Designing a minibinder against a bacterial ACT domain-containing protein

The target is a bacterial ACT domain-containing protein, and the sequence used may represent just one of its domains. The binding site lies mostly on beta strands and partly on loops, with aromatic, polar and charged side chains close together.

Target sequence: MGVSQISVFIESRPGHMSRVLESFNEARVSVRGYSASDTGDYGIVRFIVDDPDKALSVLEQMGAAATKTEVLCLRLADKPGELARIMGIMARNNINVVYSYSLISTYIAISVKDLKAAEDILRGEPVELIEQSDLVGYFDSVEAQGNAPEEGR

Starting 66-residue binder: DEELIKEYKQMAKNAARAKDYEKFLKYLTKRVKETKRKAGNKLDDDEVRLLMKVILKKYVKKVENQ

Computed backbone of the complex, before any changes:
Amino acid sequence: MGVSQISVFIESRPGHMSRVLESFNEARVSVRGYSASDTGDYGIVRFIVDDPDKALSVLEQMGAAATKTEVLCLRLADKPGELARIMGIMARNNINVVYSYSLISTYIAISVKDLKAAEDILRGEPVELIEQSDLVGYFDSVEAQGNAPEEGR
Amino acid sequence: DEELIKEYKQMAKNAARAKDYEKFLKYLTKRVKETKRKAGNKLDDDEVRLLMKVILKKYVKKVENQ
């Protein structure tokens, strides 16, 4: 079940992240979360987006080395102790967490070694599993609410 | 790990057309280990596979430029 993550390996150069983000915006791909880290000769950037297949297509057209993988996505309520509670659930169930990062909204992305096993375990825990369809893009959200864009400027 | 080792060996077989199988295997192994270490061993399996492809592409280009 999880959500799709797009991982991009880039050589460390200024401006690469900005160019990717501009290309996503031009393609109307909404970034819901990201994580960036430096591994020396390469940078790695991870994206959670509303449309993973379109994001992957954009990156391929740019010649970027990218892959799609599945990660857990859980609701991370904005209150004290929630991160500790969720990570405690992961730890007591011996779920092998590879990495994690928060999204722009109240979600957390967690890479685990065995996604299906982790999902089966977590269905018995007091956590909210988020699906890819729950990640609505900005433009879709505005249209669903009936708001007209205020453009002309 | 056994699946990743199989993938290493398959990539090395593909690079055998470069007539440098053992040299490439050493290079790939070293670069993957260094990148994983610098990432704090926090790369998932799909990301490791992608890294192998990136390293292979660079190695082939380096050999062609000799």

All structures and outcomes here are predictions from computation, and none has been checked by experiment.

The binder initially meets the target through helix 2, helix 3 and the loop between them. Every substitution is in the binder, and each variant is compared with its parent, the best design so far, which stays the same unless a replacement is stated.

1. What happens with Arg31Leu in helix 2 and Asp44Ser in the loop? The variant ranks worse. Leucine gives up the salt bridge from Arg31 to target Asp41, although binder Lys9 forms one instead. Asp44 hydrogen-bonds to and packs against target Tyr99, whereas the shorter serine only grazes it. Either loss could matter.

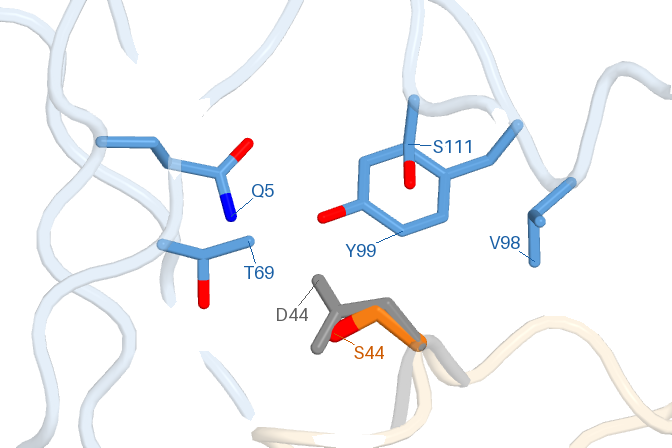
Asp44Ser near target Thr69, Val98, Tyr99 and Ser111, with the old side chain gray, the new one orange and target residues blue. Throughout, dashed lines are the polar contacts of just the one model drawn; some don't hold up in repeat predictions, and the text doesn't count them.

2. How do Glu47Ile and Leu51His, both in helix 3, fare? They are predicted to impair binding severely, and no reliable pose emerges. Glu47 hydrogen-bonds to target Gln5 and Ser7 and forms a salt bridge with target Arg46, none of which an isoleucine side chain can do. Histidine also brings polarity to where Leu51 rests on target Phe9.

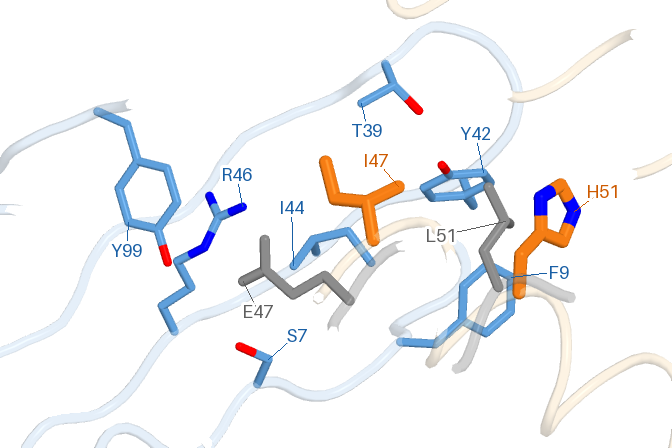
Glu47Ile and Leu51His near target Ser7, Phe9, Ile44 and Arg46.

3. What of Thr29Ser in helix 2, with Ile55Val and Lys62Gln in helix 3? The set is predicted to be harmless, ranking about level with the parent. None of the original residues touches the target steadily, and of the new ones only Val55 brushes target Tyr42.

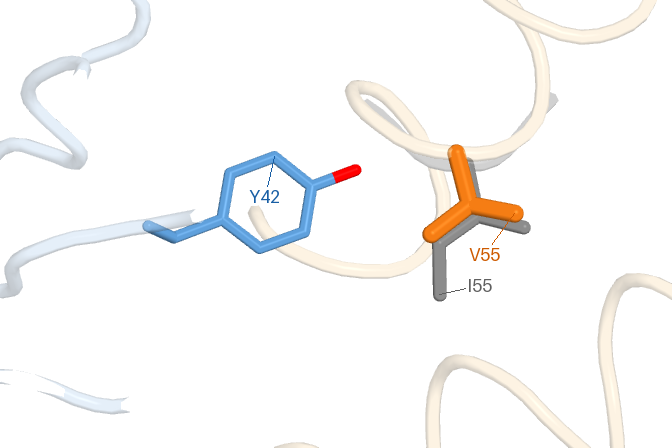
Ile55Val beside target Tyr42.

4. What follows from Asp44Ser together with Asp46Glu and Leu50Gln in helix 3? Binding is predicted to weaken, and the pose becomes uncertain. In the parent, Asp44 hydrogen-bonds to target Tyr99 and Asp46 to target Thr69, while Leu50 lies against target Phe9, Ala65, Ala66 and Thr67. Glutamine's amide may suit that largely nonpolar patch poorly, but all three substitutions disturb contacts.

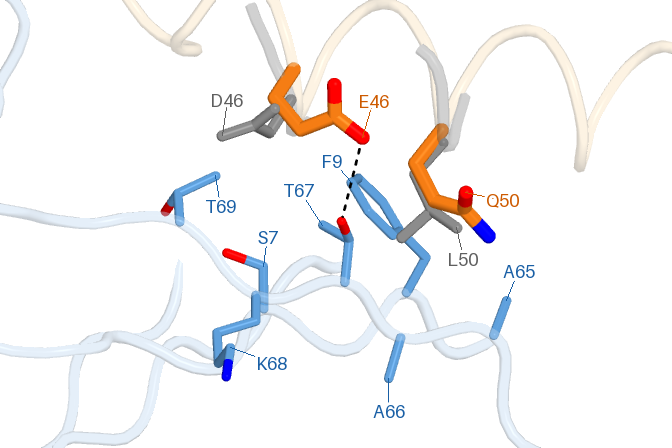
Leu50Gln and Asp46Glu near target Phe9, Ala65, Ala66, Thr67 and Thr69.

5. How does Arg31Phe do alongside Leu43Thr in the loop? This pair ranks worse, with no dependable placement on the target. Phenylalanine cannot keep the salt bridge to target Asp41. Leu43 only skims target Ile44, Arg46 and Val98, so any cost from threonine might come through the loop's shape.

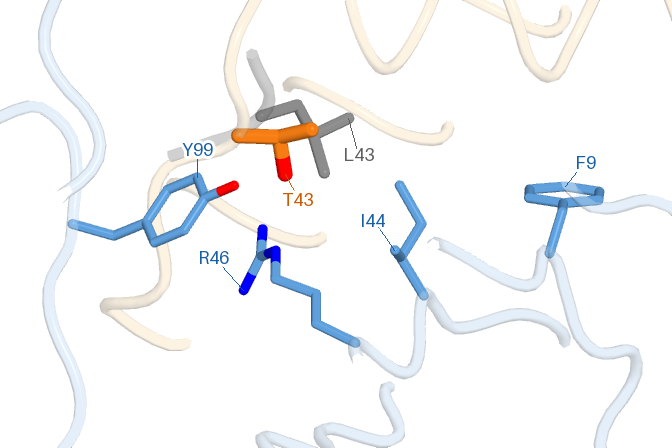
Leu43Thr near target Phe9, Ile44, Arg46 and Tyr99.

6. What is the effect of Ala39Lys in helix 2, combined with Asp44Ser and Leu50Ser? The combination is predicted to be very harmful, and the pose is unresolved. Ala39 has only a glancing contact with target Thr39 to lose. Two small serines replace residues that pack against target Tyr99 and Phe9, a plausible cause, though the long, charged lysine may contribute.

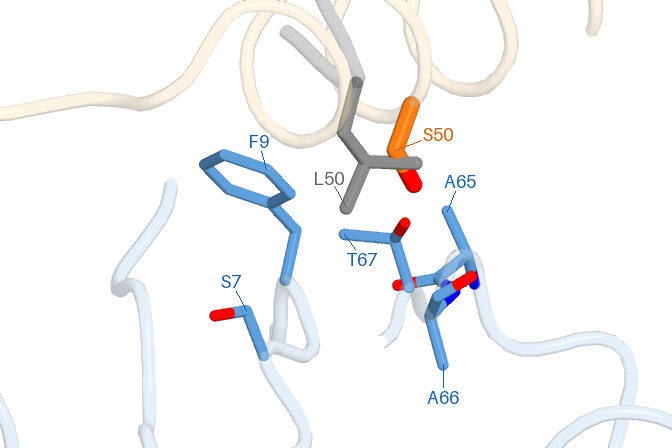
Leu50Ser near target Phe9, Ala65, Ala66 and Thr67.

7. What do Asp45Tyr and Leu50Tyr do in helix 3? The variant ranks far worse and has no trustworthy pose. Tyr45 lacks the charge that pairs Asp45 with target Lys113. Tyr50 may be too bulky or rigid for the place leucine occupies between target Phe9 and Thr67.

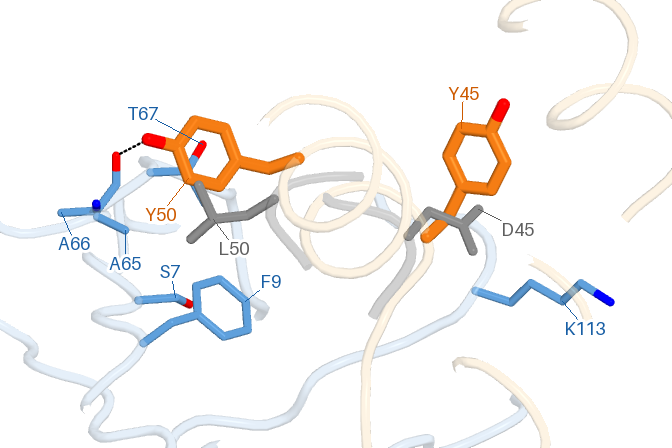
Leu50Tyr and Asp45Tyr near target Phe9, Ala65, Thr67 and Lys113.

8. How does the binder respond to Glu47Lys and Leu51Phe? Predicted binding weakens sharply, leaving the pose in doubt. Lysine puts a positive charge where glutamate pairs with the positive target Arg46, so repulsion is a likely factor. Whether phenylalanine could replace Leu51 against target Phe9 remains open.

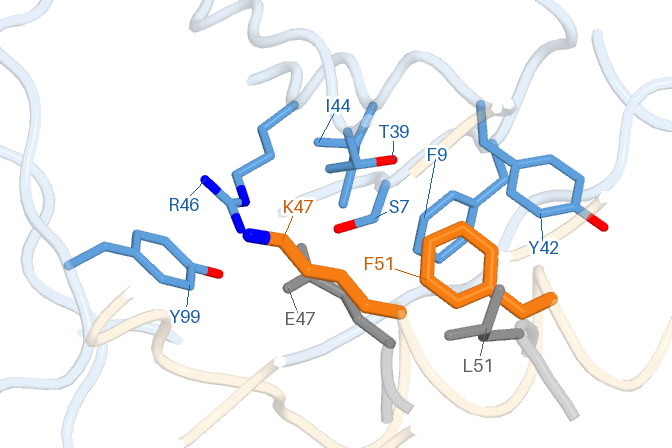
Glu47Lys and Leu51Phe, laid onto the parent's pose, near target Ser7, Phe9 and Arg46.

9. What happens with Ala39Phe and Asp44Asn? They are predicted to improve binding, and this variant becomes the parent. Where alanine hardly reaches target Thr39, the phenylalanine ring packs against target Phe9, Ser37, Asp38, Thr39, Tyr42 and Ile44. Asn44, whose amide both donates and accepts hydrogen bonds, keeps the bond to target Tyr99 and adds bonds to target Thr69 and Ser111. Nearby, binder Thr35 shifts from target Thr39 to Tyr42, binder Lys38 pairs with target Asp41, and binder Lys42 packs against target Tyr99. Both substitutions plausibly help, but their shares cannot be separated.

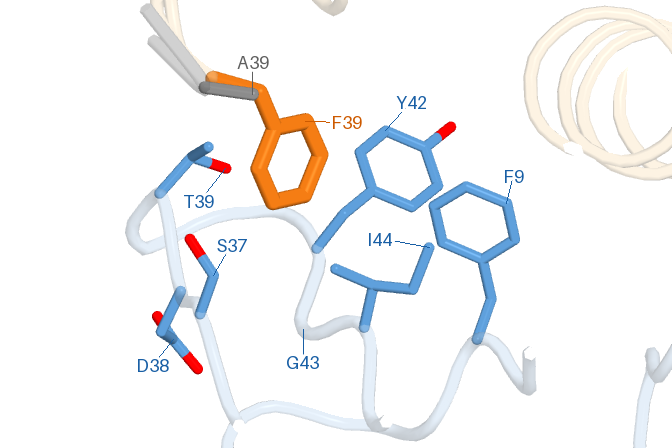
Ala39Phe among target Phe9, Ser37, Asp38, Thr39, Tyr42 and Ile44.

10. What comes of Lys42Asp in the loop, with Leu50Lys and Leu51Asn? The variant ranks far below its parent, and no convincing complex forms. The leucines both pack against target Phe9, with Leu51 also touching target Tyr42, so charged and polar replacements probably spoil a hydrophobic contact. Aspartate could keep the backbone hydrogen bond from Lys42 to target Arg46, but lacks the long chain that rests on target Tyr99.

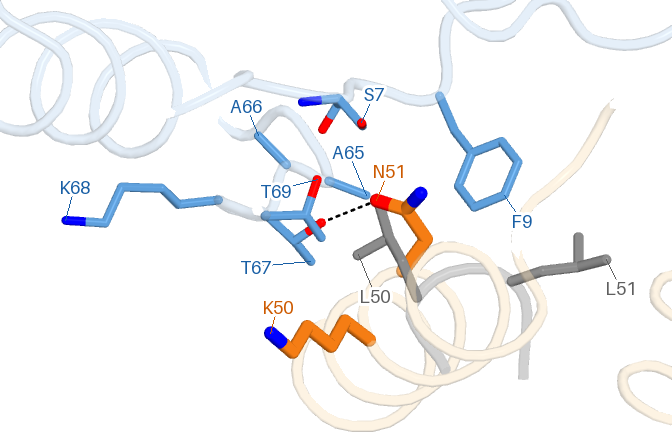
Leu50Lys and Leu51Asn near target Phe9, Ala65, Ala66 and Thr67.

11. How do Asn44Ser and Leu50Ala compare with the parent? They are predicted to impair binding greatly. Ser44 keeps the hydrogen bond to target Thr69 but loses those to target Tyr99 and Ser111. Ala50 still touches target Phe9, Ala65 and Thr67 but no longer Ala66, and binder Phe39 loses contact with target Phe9 and Asp38. The smaller side chains seem to loosen the fit beyond their own positions.

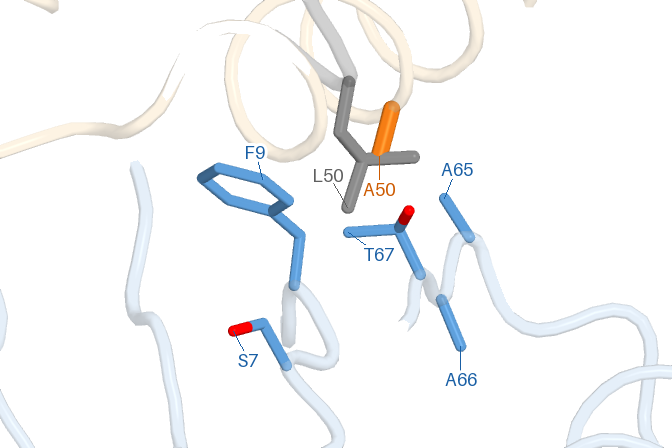
Leu50Ala near target Phe9, Ala65, Ala66 and Thr67.

12. What about Glu47Asn, Leu50Val and Val54Ile, all in helix 3? The three rank much worse, without a reliable pose. Asparagine is shorter than glutamate and neutral, so it cannot form the salt bridge to target Arg46 and may miss target Gln5, Ser7 and Tyr99. Valine shortens the reach of position 50, while isoleucine adds bulk where Val54 meets target Phe9 and Tyr42. Keeping each residue polar or nonpolar is apparently not enough.

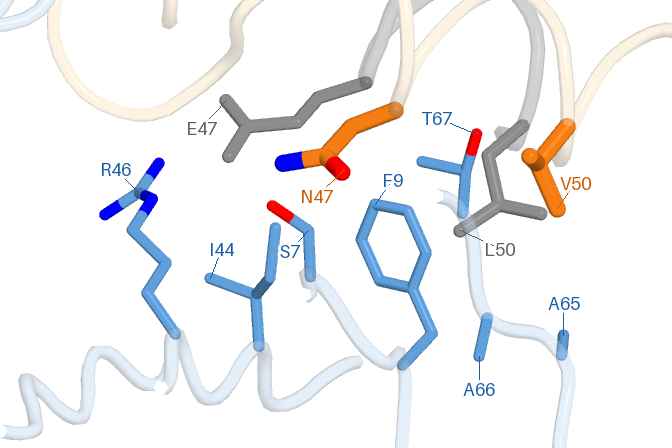
Glu47Asn and Leu50Val, laid onto the parent's pose, near target Ser7, Phe9, Arg46 and Thr67.

13. What results from Phe39Glu and Asn44Ser, plus Tyr59Ala in helix 3? The changes are predicted to be highly harmful. Glu39 merely grazes target Thr39 in place of the ring's broad packing, and Ser44 holds none of asparagine's hydrogen bonds. Binder Thr35 and Lys38 also lose their contacts. Position 59 has no steady target contact either way, though removing its ring could affect the fold.

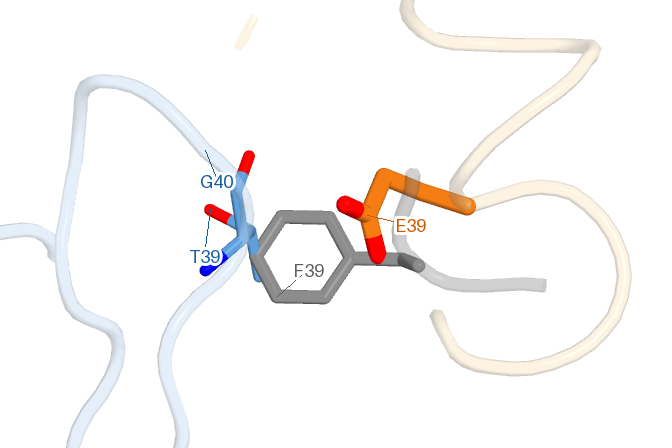
Phe39Glu near target Thr39 and Gly40, with the parent laid onto the variant's pose.

14. Where do Asn44Ser, Glu47Ala and Leu50Lys leave the design? It ranks far worse, and its placement is uncertain. Alanine removes the carboxylate that engages target Gln5, Ser7, Arg46 and Tyr99, and serine shortens a neighboring hydrogen-bonding side chain. Lysine brings charge to the patch by target Phe9, so polar and nonpolar contacts probably suffer together.

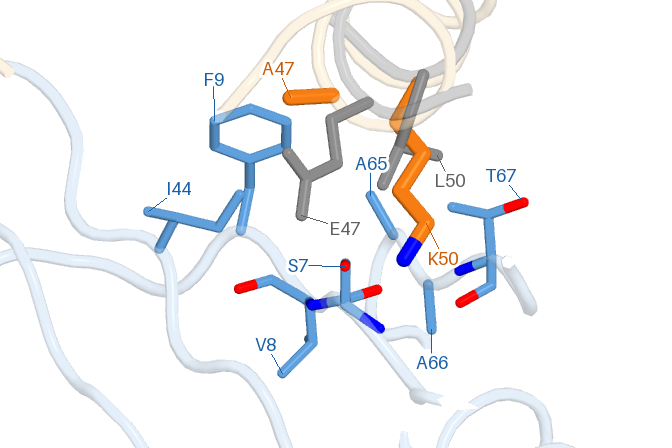
Glu47Ala and Leu50Lys, laid onto the parent's pose, near target Ser7, Phe9, Ile44 and Thr67.

15. What do Tyr8Phe in helix 1, Ala16Leu in the following loop and Ala18Pro in helix 2 do? Together they are predicted to strengthen binding, and all three pass into the new parent. None of these positions contacts the target steadily before or after, so the interface does not explain the gain. An effect on the binder's own fold is possible.

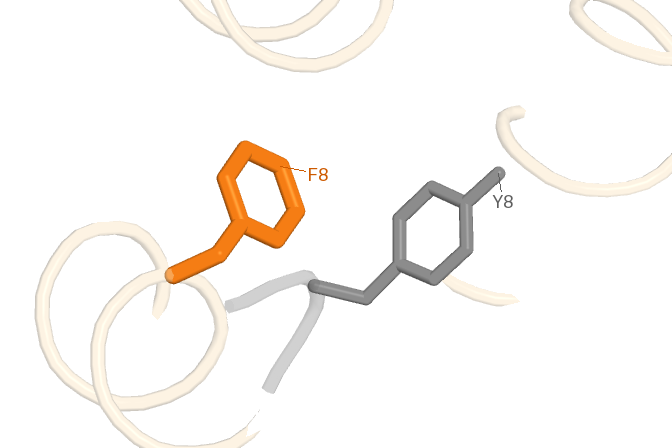
Tyr8Phe, with the parent laid onto the variant's pose and no target residue close enough to draw.

16. How do Asp1Ser at the N-terminus, Thr35Ile in helix 2 and Met52Gln in helix 3 fare? The variant ranks worse. Thr35 packs against target Tyr42, which Ile35 only brushes here. Binder Phe39 also loses target Ser37, and binder Lys42 loses target Tyr99. Positions 1 and 52 make no steady target contact in either design, but could act indirectly.

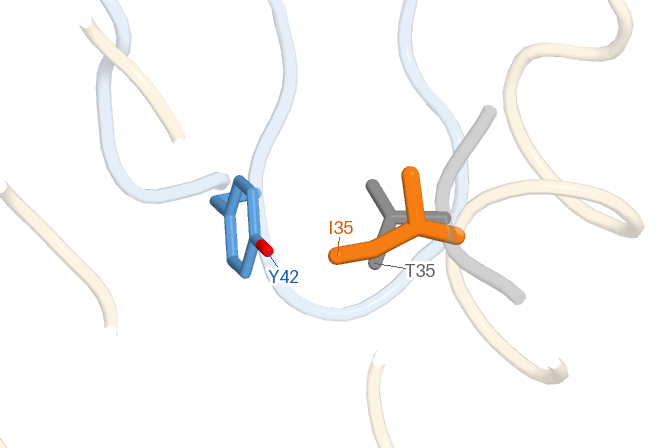
Thr35Ile beside target Tyr42.

17. What is the outcome of Phe39Tyr and Ile55Asn? Binding is predicted to weaken greatly. Tyr39 hydrogen-bonds to the backbone of target Thr39 and packs against that residue, but abandons target Phe9, Ser37, Tyr42 and Ile44. Asn55 turns a faint contact with target Tyr42 into a hydrogen bond, while binder Lys38 and Lys42 lose packing. The new bonds seem a poor trade for the ring's fit, though neither substitution is tested alone.

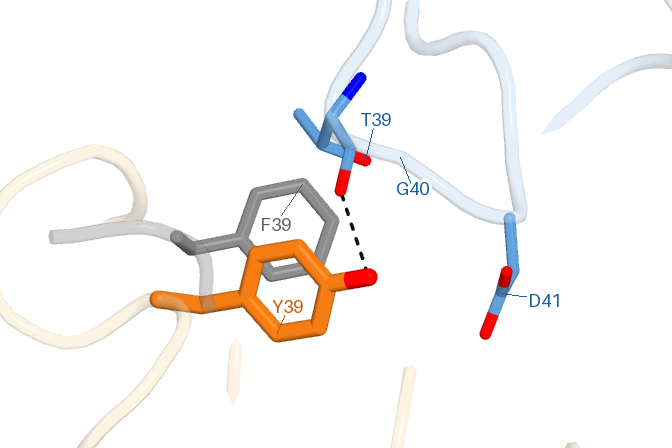
Phe39Tyr near target Thr39, Gly40 and Asp41, with the parent laid onto the variant's pose.

18. What happens when Thr35Ile is paired with Leu28Gly, also in helix 2? The ranking is essentially unchanged. Ile35 packs against target Tyr42 as threonine does, consistent with both being beta-branched. Position 28 has no steady target contact, and glycine's usual cost to a helix is not apparent here.

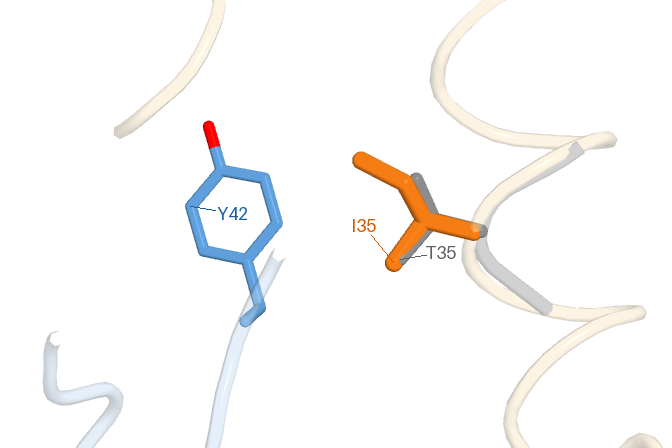
Thr35Ile next to target Tyr42.

19. And what if Thr35Ile accompanies Glu3Lys in helix 1? The pair is predicted to be neutral. Ile35 again packs against target Tyr42, and the charge reversal falls at a position without steady target contact. Isoleucine thus appears tolerated, which suggests that the decline in variant 16 involves Asp1Ser or Met52Gln.

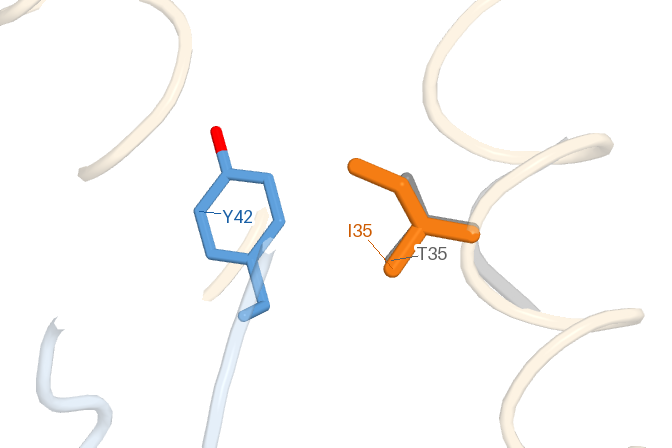
Thr35Ile and target Tyr42.

The best design overall is variant 15, which carries Tyr8Phe, Ala16Leu, Ala18Pro, Ala39Phe and Asp44Asn. It ranks far better than the starting binder, and its interface is predicted with confidence.

Final sequence: DEELIKEFKQMAKNALRPKDYEKFLKYLTKRVKETKRKFGNKLNDDEVRLLMKVILKKYVKKVENQ

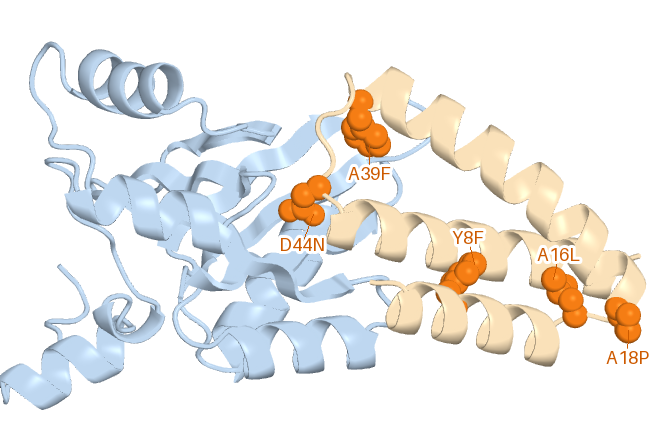
The final complex, with the target pale blue, the binder pale orange and side chains that differ from the start shown as orange spheres.

The predictions favor a binder that covers target Phe9 and Tyr42 with well-fitted nonpolar side chains: phenylalanine at binder position 39, leucines at 50 and 51, and valine at 54. Position 35 accepts threonine or isoleucine against target Tyr42.

Beside this patch, they favor a polar network. Binder Glu47 engages target Gln5, Ser7, Arg46 and Tyr99, and binder Asn44 hydrogen-bonds to target Thr69, Tyr99 and Ser111. In support, binder Asp45 pairs with target Lys113, binder Lys38 with target Asp41, and binder Asp46 with target Thr69, while the backbone of binder Lys42 bonds to target Arg46.

Because substitutions always come in groups, the cautions are inferences. The predictions argue against replacing binder Glu47 with a neutral or positive residue, shortening position 44 to serine, making position 50 smaller, polar or aromatic, making position 51 polar, and putting glutamate or even tyrosine in place of Phe39.